The surface this binder covers combines one face of a helix, a nearby loop leading into another helix, and a stretch of β-strands. It belongs to an N-terminal domain-containing protein from Sulfurimonas sp., and the sequence shown may be just one domain. The binder is a nanobody of 125 residues. All structures and binding effects here are computed predictions, not experimental measurements.

Target sequence: MQTQNNNTTEQRHYRKTVIELYTEAVDKVTSSRLSAQQVSASGNNFTGLNNNILANAQKELGYKSNVWFTEKQMQEQNLVQIDEDNYGVILFSTYLKDIEGTNRKEKALRFYKVFNKDALETIPL

Starting nanobody: EVQLQASGGGFVQPGGSLRLSCAASGYIFSIFAMGWFRQAPGKEREFVSAIGAGRAGITYYADSVKGRFTISRDNSKNTVYLQMNSLRAEDTATYYCAPIFDPFLAGREEEYLYWGQGTQVTVSS

This is the structural model for those sequences.
Amino acid sequence: MQTQNNNTTEQRHYRKTVIELYTEAVDKVTSSRLSAQQVSASGNNFTGLNNNILANAQKELGYKSNVWFTEKQMQEQNLVQIDEDNYGVILFSTYLKDIEGTNRKEKALRFYKVFNKDALETIPL
Amino acid sequence: EVQLQASGGGFVQPGGSLRLSCAASGYIFSIFAMGWFRQAPGKEREFVSAIGAGRAGITYYADSVKGRFTISRDNSKNTVYLQMNSLRAEDTATYYCAPIFDPFLAGREEEYLYWGQGTQVTVSS
Repeated sequence: MQTQNNNTTEQRHYRKTVIELYTEAVDKVTSSRLSAQQVSASGNNFTGLNNNILANAQKELGYKSNVWFTEKQMQEQNLVQIDEDNYGVILFSTYLKDIEGTNRKEKALRFYKVFNKDALETIPL
Repeated sequence: EVQLQASGGGFVQPGGSLRLSCAASGYIFSIFAMGWFRQAPGKEREFVSAIGAGRAGITYYADSVKGRFTISRDNSKNTVYLQMNSLRAEDTATYYCAPIFDPFLAGREEEYLYWGQGTQVTVSS
């Protein structure tokens, strides 16, 4: 059972910034060079860094499926992780963030989690 | 405020060399991939080269410049460089630098975040 404090829901490995997670992901996928096509639960192709993150994870974790679900998509389809300790794979997206003290915006980085179809099961009746 | 200042252009004879610099400010330079594009009058802007973030520092080159151009970066100076050797008349263009979050999409012009004025390179007898 993980121990958590009031500032976060998880404190396992010291809090990492989105920048640290991104840098680690880029270094890892650059070294592996895996690029097999990965697909979202909605049928869209992943591209760029996110595709390569998932190609690497598929091989490392031994998944046969190339289909990945967000937590929202899992809920919509009554799916849960087979292994409750599976925390998923971290992916990245950009969003527009206001520059404080100006009317300008800048792109910033956020992360989100996805889960391989092979790691999921339908909720029992 | 994000600022990108490309410099180092000029007039040079065929076979000559130039080194372009792109100094960046107003954002965290070390986490962005950086790319060079060029545009000759009456032509579409085309990809030249890009260099990724992180220690791996993956590099990309358009086929037309491979072996002649070398991209590099100095994070302590927030600057990316393009060393251009064996210059040809067809290298004549305005050269632009820009940042991108996803180094694996470095060839996609629409994925770049900001654009500066650029620097003129003219290769002529």

Numbering runs sequentially along each chain, not by an antibody scheme. At the start, CDR1 and CDR2 touch the target's helix at Ile19 and Thr30, respectively, while CDR3 spans from the target's loop at Gly48 to its strand at Lys107.

## Trial 1: F101D

F101D, in CDR3, has a negative predicted effect. Phe101 lies against the target's Thr94, Lys107, Ala108 and Leu109, and its backbone hydrogen-bonds to the target's Tyr22. The aspartate variant cannot be placed reliably, probably because a small, charged group is a poor substitute for a ring covering nonpolar surface.

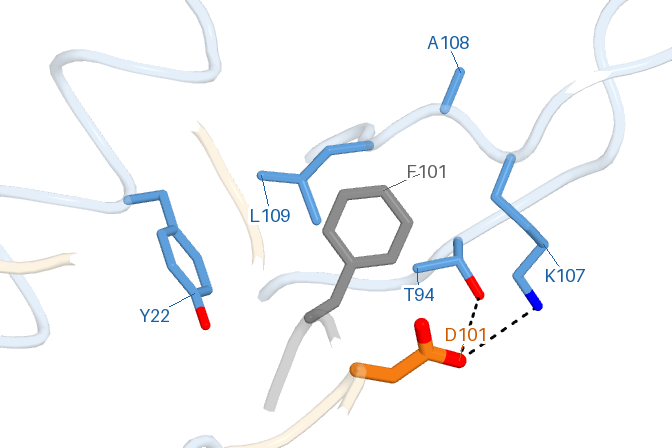
F101D, with the old side chain in gray, the new one in orange, and target residues Tyr22, Thr94, Lys107, Ala108 and Leu109 in blue. Each close-up shows one of several predicted models, with close polar atoms joined by dashes; the discussion ignores those that don't recur across predictions.

## Trial 2: L105I

For L105I, further along CDR3, the predicted effect is negative. Leu105 rests on the target's Gly48, where the lack of a side chain leaves the backbone accessible. Isoleucine is just as greasy but yields no dependable binding geometry, so branching nearer the main chain may fit poorly.

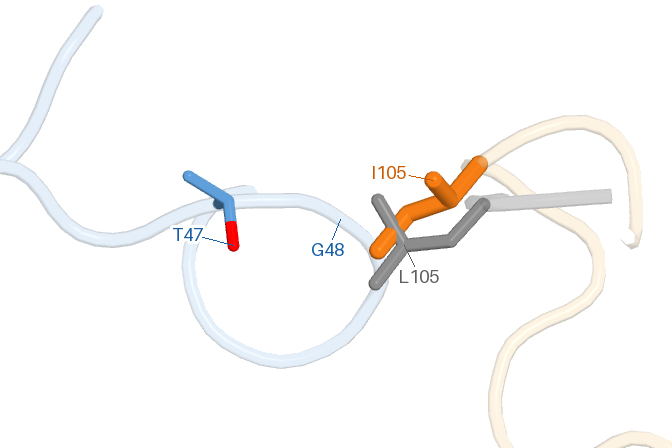
L105I beside the target's Thr47 and Gly48.

## Trial 3: L105G

Removing the same side chain with L105G also comes out negative in the prediction. Glycine has nothing to lay against the target's Gly48, and the modelled complex becomes uncertain. Together with the isoleucine result, this suggests that leucine's reach and shape matter.

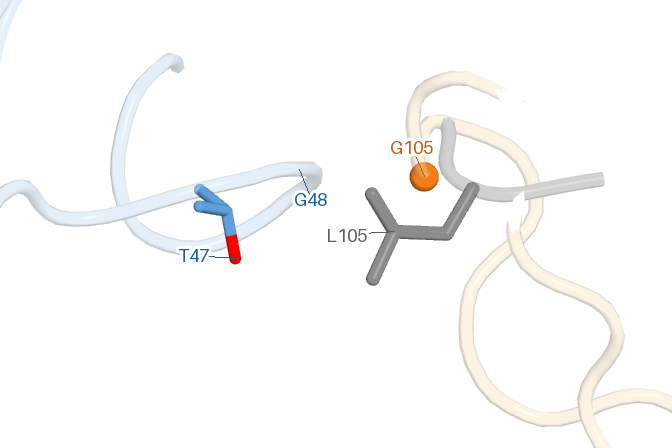
L105G with target residues Thr47 and Gly48.

## Trial 4: I31P

I31P puts a proline in CDR1, and the predicted effect is positive. Like the isoleucine, it sits against Ile19 of the target's helix, while elsewhere the binder's Phe104 gains a contact with the target's Asn52. Proline may stiffen the loop while preserving a nonpolar contact. The mutation is carried forward.

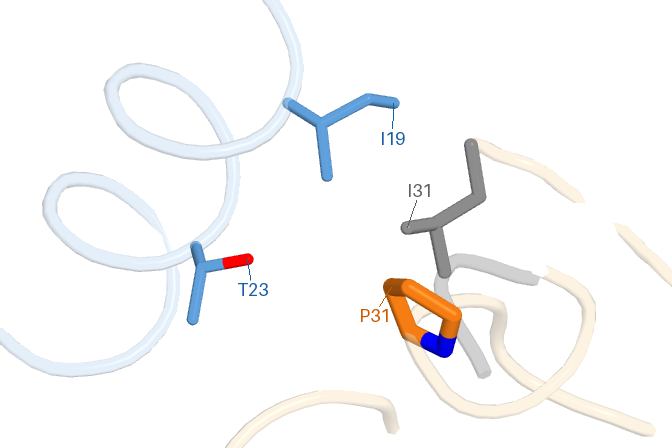
I31P next to the target's Ile19 and Thr23.

## Trial 5: D102Y

D102Y has a strongly negative predicted effect relative to the best design so far, which now carries Pro31. In CDR3, Asp102 nestles against the target's Gly48 and Leu49 and hydrogen-bonds to the backbone of Leu49. No convincing arrangement emerges with tyrosine, which probably cannot reproduce that short polar interaction.

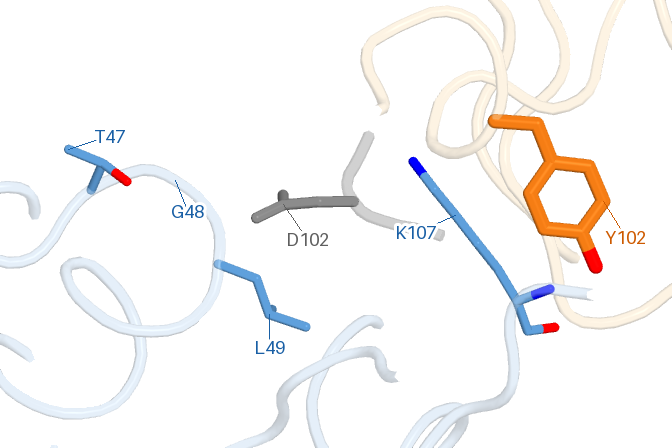
D102Y laid onto the earlier design's pose, with the target's Thr47, Gly48, Leu49 and Lys107.

## Trial 6: F101L

F101L keeps the position hydrophobic, yet the predicted effect is sharply negative. Where phenylalanine covers the target's strands around Thr94 and Leu109, leucine leaves the binder without a well-defined placement. Nonpolar character alone seems insufficient, and the broad, flat ring is probably what fits.

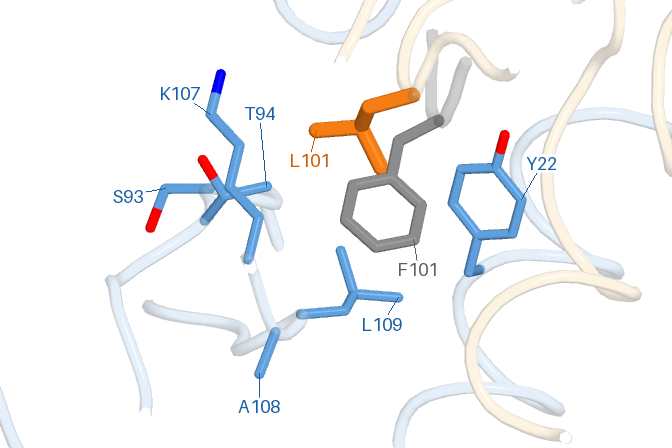
F101L among target residues including Tyr22, Ser93, Thr94 and Leu109.

## Trial 7: D102N

The conservative mutation D102N brings a large negative predicted effect. Asparagine is nearly the size of aspartate, but the variant has no trustworthy docked position. Since tyrosine also fares badly, the likely requirement is the carboxylate, a strong hydrogen-bond acceptor for the backbone of the target's Leu49.

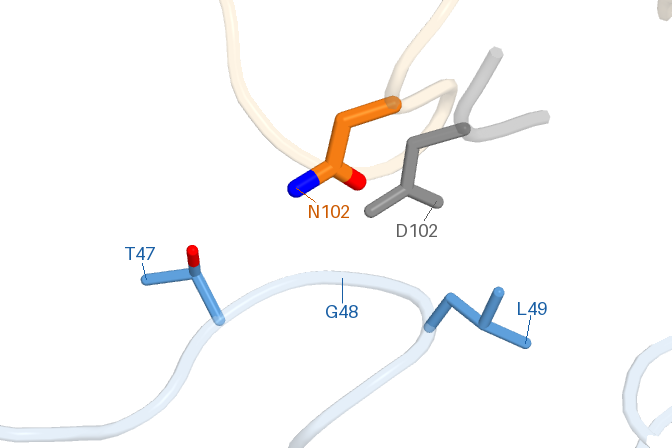
D102N superimposed on the earlier design's pose, near the target's Thr47, Gly48 and Leu49.

## Trial 8: P31D

With P31D, back in CDR1, the predicted effect is strongly negative. Proline, like isoleucine before it, offers hydrocarbon to the target's Ile19, whereas with aspartate the binding mode is unresolved. Bringing a charge against that nonpolar side chain is a plausible cause.

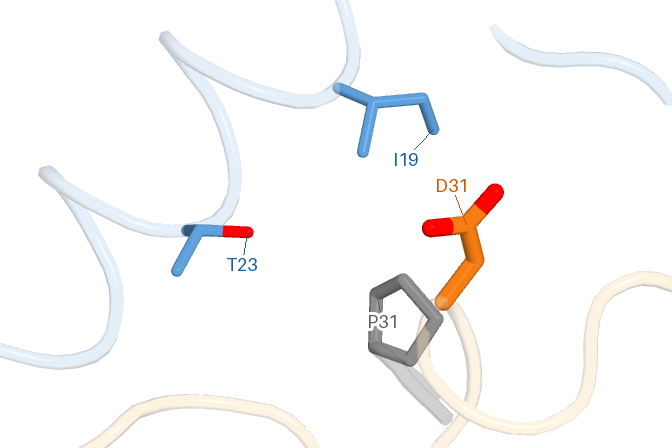
P31D alongside target residues Ile19 and Thr23.

## Trial 9: A56V

A56V, in CDR2, is predicted to be essentially neutral. Alanine and valine both touch the target's Thr30. Elsewhere, the binder's Phe32 picks up the target's Ile19 while its Phe104 loses the target's Asn52, changes that may offset each other. Ala56 stays.

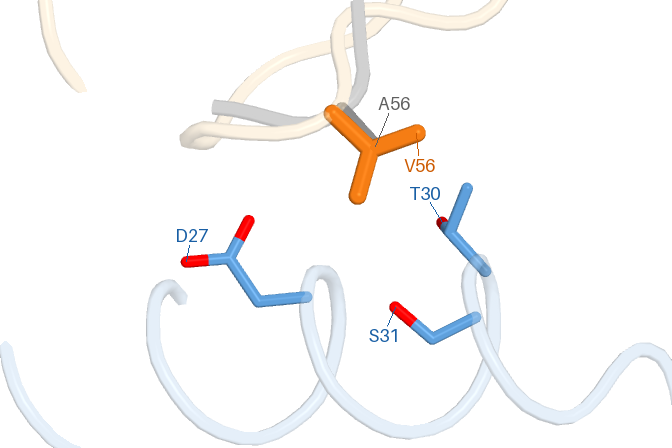
A56V with the target's Asp27, Thr30 and Ser31.

## Trial 10: R55H

Next door, R55H makes little predicted difference. Arg55 hydrogen-bonds through its backbone to the target's Asp27, which histidine only grazes. Apparently neither that bond nor the arginine's charge contributes much from this position, and the mutation is not kept.

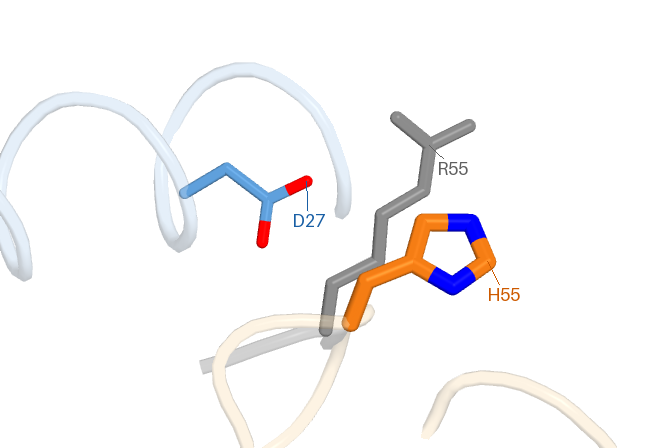
R55H near the target's Asp27.

## Trial 11: L113V

Shortening a CDR3 side chain with L113V gives a markedly negative predicted effect. Leu113 leans on the target's Lys107, whose long aliphatic stem can serve as a packing surface. The valine variant cannot be positioned with confidence, perhaps because it falls short of that surface.

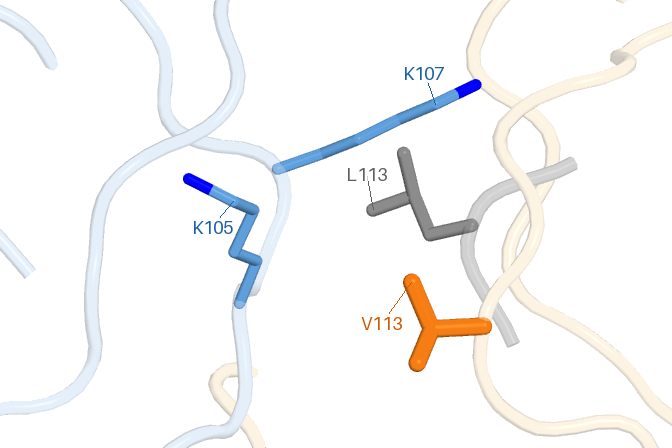
L113V laid onto the earlier design's pose, with target residues Lys105 and Lys107.

## Trial 12: A53R

A53R introduces a long, charged side chain into CDR2, and the predicted effect is strongly positive. Alanine scarcely reaches the target's Tyr22 and Val26, whereas arginine lies along Thr23 and forms a salt bridge with Asp27 on that same helix. This pairing of packing and complementary charge probably drives the gain.

The wider interface adjusts too. The binder's Phe32 and Phe101 gain contacts with the target's Leu109 and Ser93, respectively, and the backbone of its Tyr112 now bonds to the target's Lys107. The binder's Arg55 gives up its bond to Asp27, and its Ile58 leaves the target's Thr30. Arg53 joins Pro31 in the best design so far.

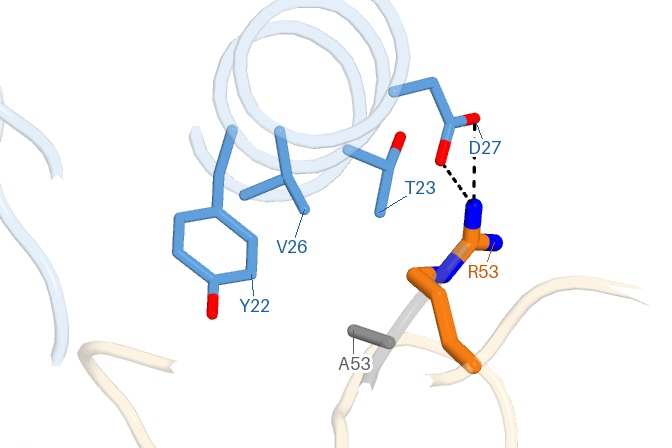
A53R facing the target's Tyr22, Thr23, Val26 and Asp27.

## Trial 13: F104M

The predicted effect of F104M, in CDR3, is large and negative. Phe104 bridges the target's Val29, Gly48 and Leu49; methionine keeps Val29 and Gly48 but misses Leu49. The binder's Leu113 also loses the target's Leu109, suggesting that the rigid ring helps seat the wider loop.

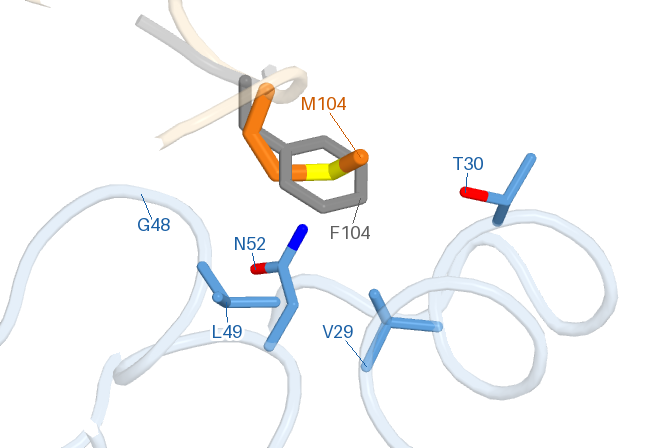
F104M amid the target's Val29, Thr30, Gly48, Leu49 and Asn52.

## Trial 14: A106V

A106V adds a little bulk to CDR3, with a positive predicted effect. Neither residue touches the target consistently, so direct contacts do not explain the result. The binder's Pro103 does gain a contact with the target's Val26, which may reflect a subtle reshaping of the loop. Val106 is carried forward.

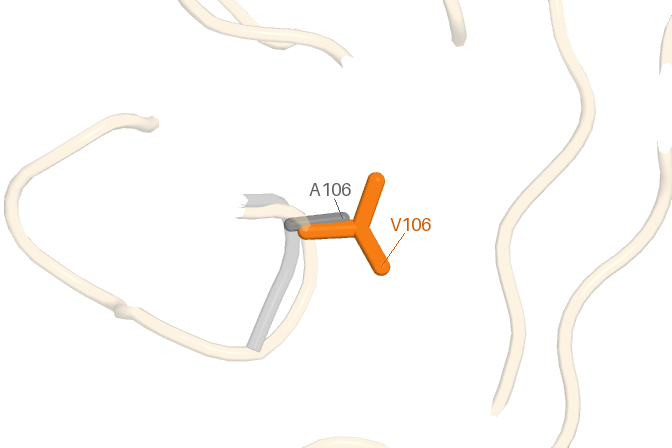
A106V, with no target residue close enough to be drawn.

## Trial 15: F101I

F101I proves strongly negative in the prediction. In the best design so far, Phe101 contacts the target's Tyr22, Phe92, Ser93, Thr94 and Leu109. Isoleucine preserves the backbone hydrogen bond to Tyr22 but packs only against Thr94, and the binder's Phe32 and Leu113 both lose Leu109. As with aspartate and leucine, the missing aromatic surface is the likely problem.

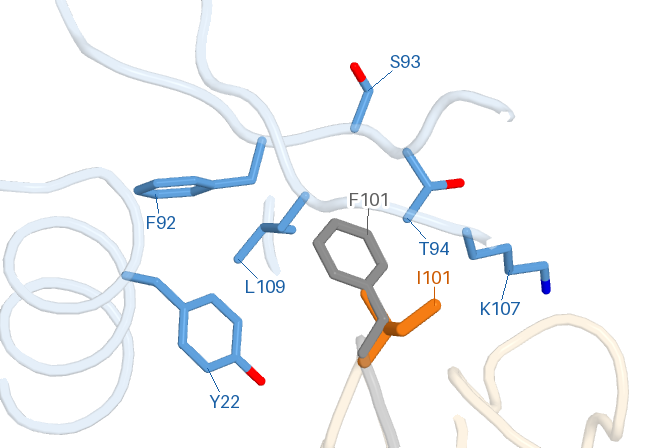
F101I with the target's Tyr22, Phe92, Ser93, Thr94, Lys107 and Leu109.

## Trial 16: Y112Q

For Y112Q, late in CDR3, the predicted effect is heavily negative. Tyr112 bonds to the target's Lys107 through its backbone, which glutamine could in principle do too, yet no reliable complex is obtained. The contact alone does not account for this; the ring may support the loop's conformation.

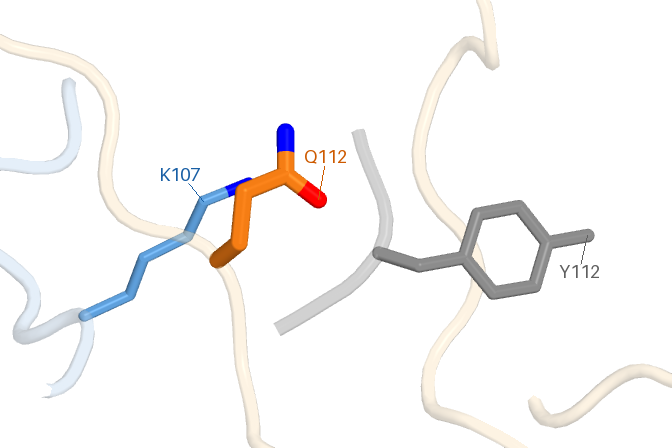
Y112Q superimposed on the earlier design's pose, beside the target's Lys107.

## Trial 17: P103F

P103F enlarges a CDR3 residue and has a strongly negative predicted effect. Pro103 fits against the target's Val26, while phenylalanine, despite its size, makes no lasting contact. Proline probably supplies both a compact surface and a backbone constraint between Asp102 and Phe104 of the binder.

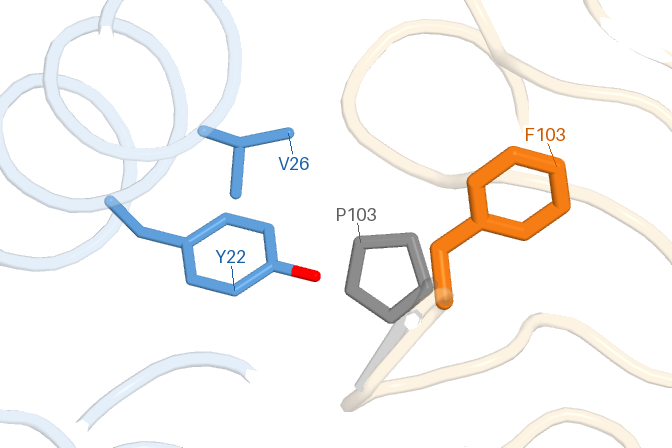
P103F with target residues Tyr22 and Val26.

## What the predictions favor

The best design overall is I31P+A53R+A106V, a large predicted improvement over the start, with a confidently modelled interface.

Final nanobody: EVQLQASGGGFVQPGGSLRLSCAASGYIFSPFAMGWFRQAPGKEREFVSAIGRGRAGITYYADSVKGRFTISRDNSKNTVYLQMNSLRAEDTATYYCAPIFDPFLVGREEEYLYWGQGTQVTVSS

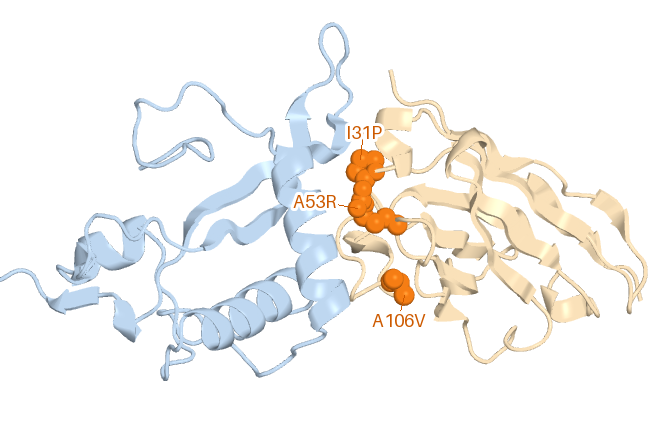
The whole final complex, with the target in pale blue, the binder in pale orange, and side chains that differ from the start as orange spheres.

CDR3 carries most of the modelled interface. Against the target's Tyr22 and neighboring strands, the predictions favor an aromatic ring at binder position 101. Around the target's Gly48 and Leu49, they favor the carboxylate of Asp102, the ring of Phe104 and the shape of Leu105, with Pro103 against the target's Val26. The target's Lys107 is held by hydrogen bonds from the binder's Glu110, Tyr112 and Tyr114, and by packing from Leu113.

Along the helix, the preferred binder residues are proline at 31, against the target's Ile19, and arginine at 53, reaching the target's Asp27. Valine at binder position 106 appears to help indirectly, while the mutations tried at 55 and 56 change little.

The predictions argue against aspartate at the nonpolar contacts of binder positions 31 and 101, replacing the aromatics at 101, 104 or 112, and a bulky ring at 102 or 103. Even D102N, L105I and L113V are unfavorable, so this surface appears to want a close match in charge, length and branching.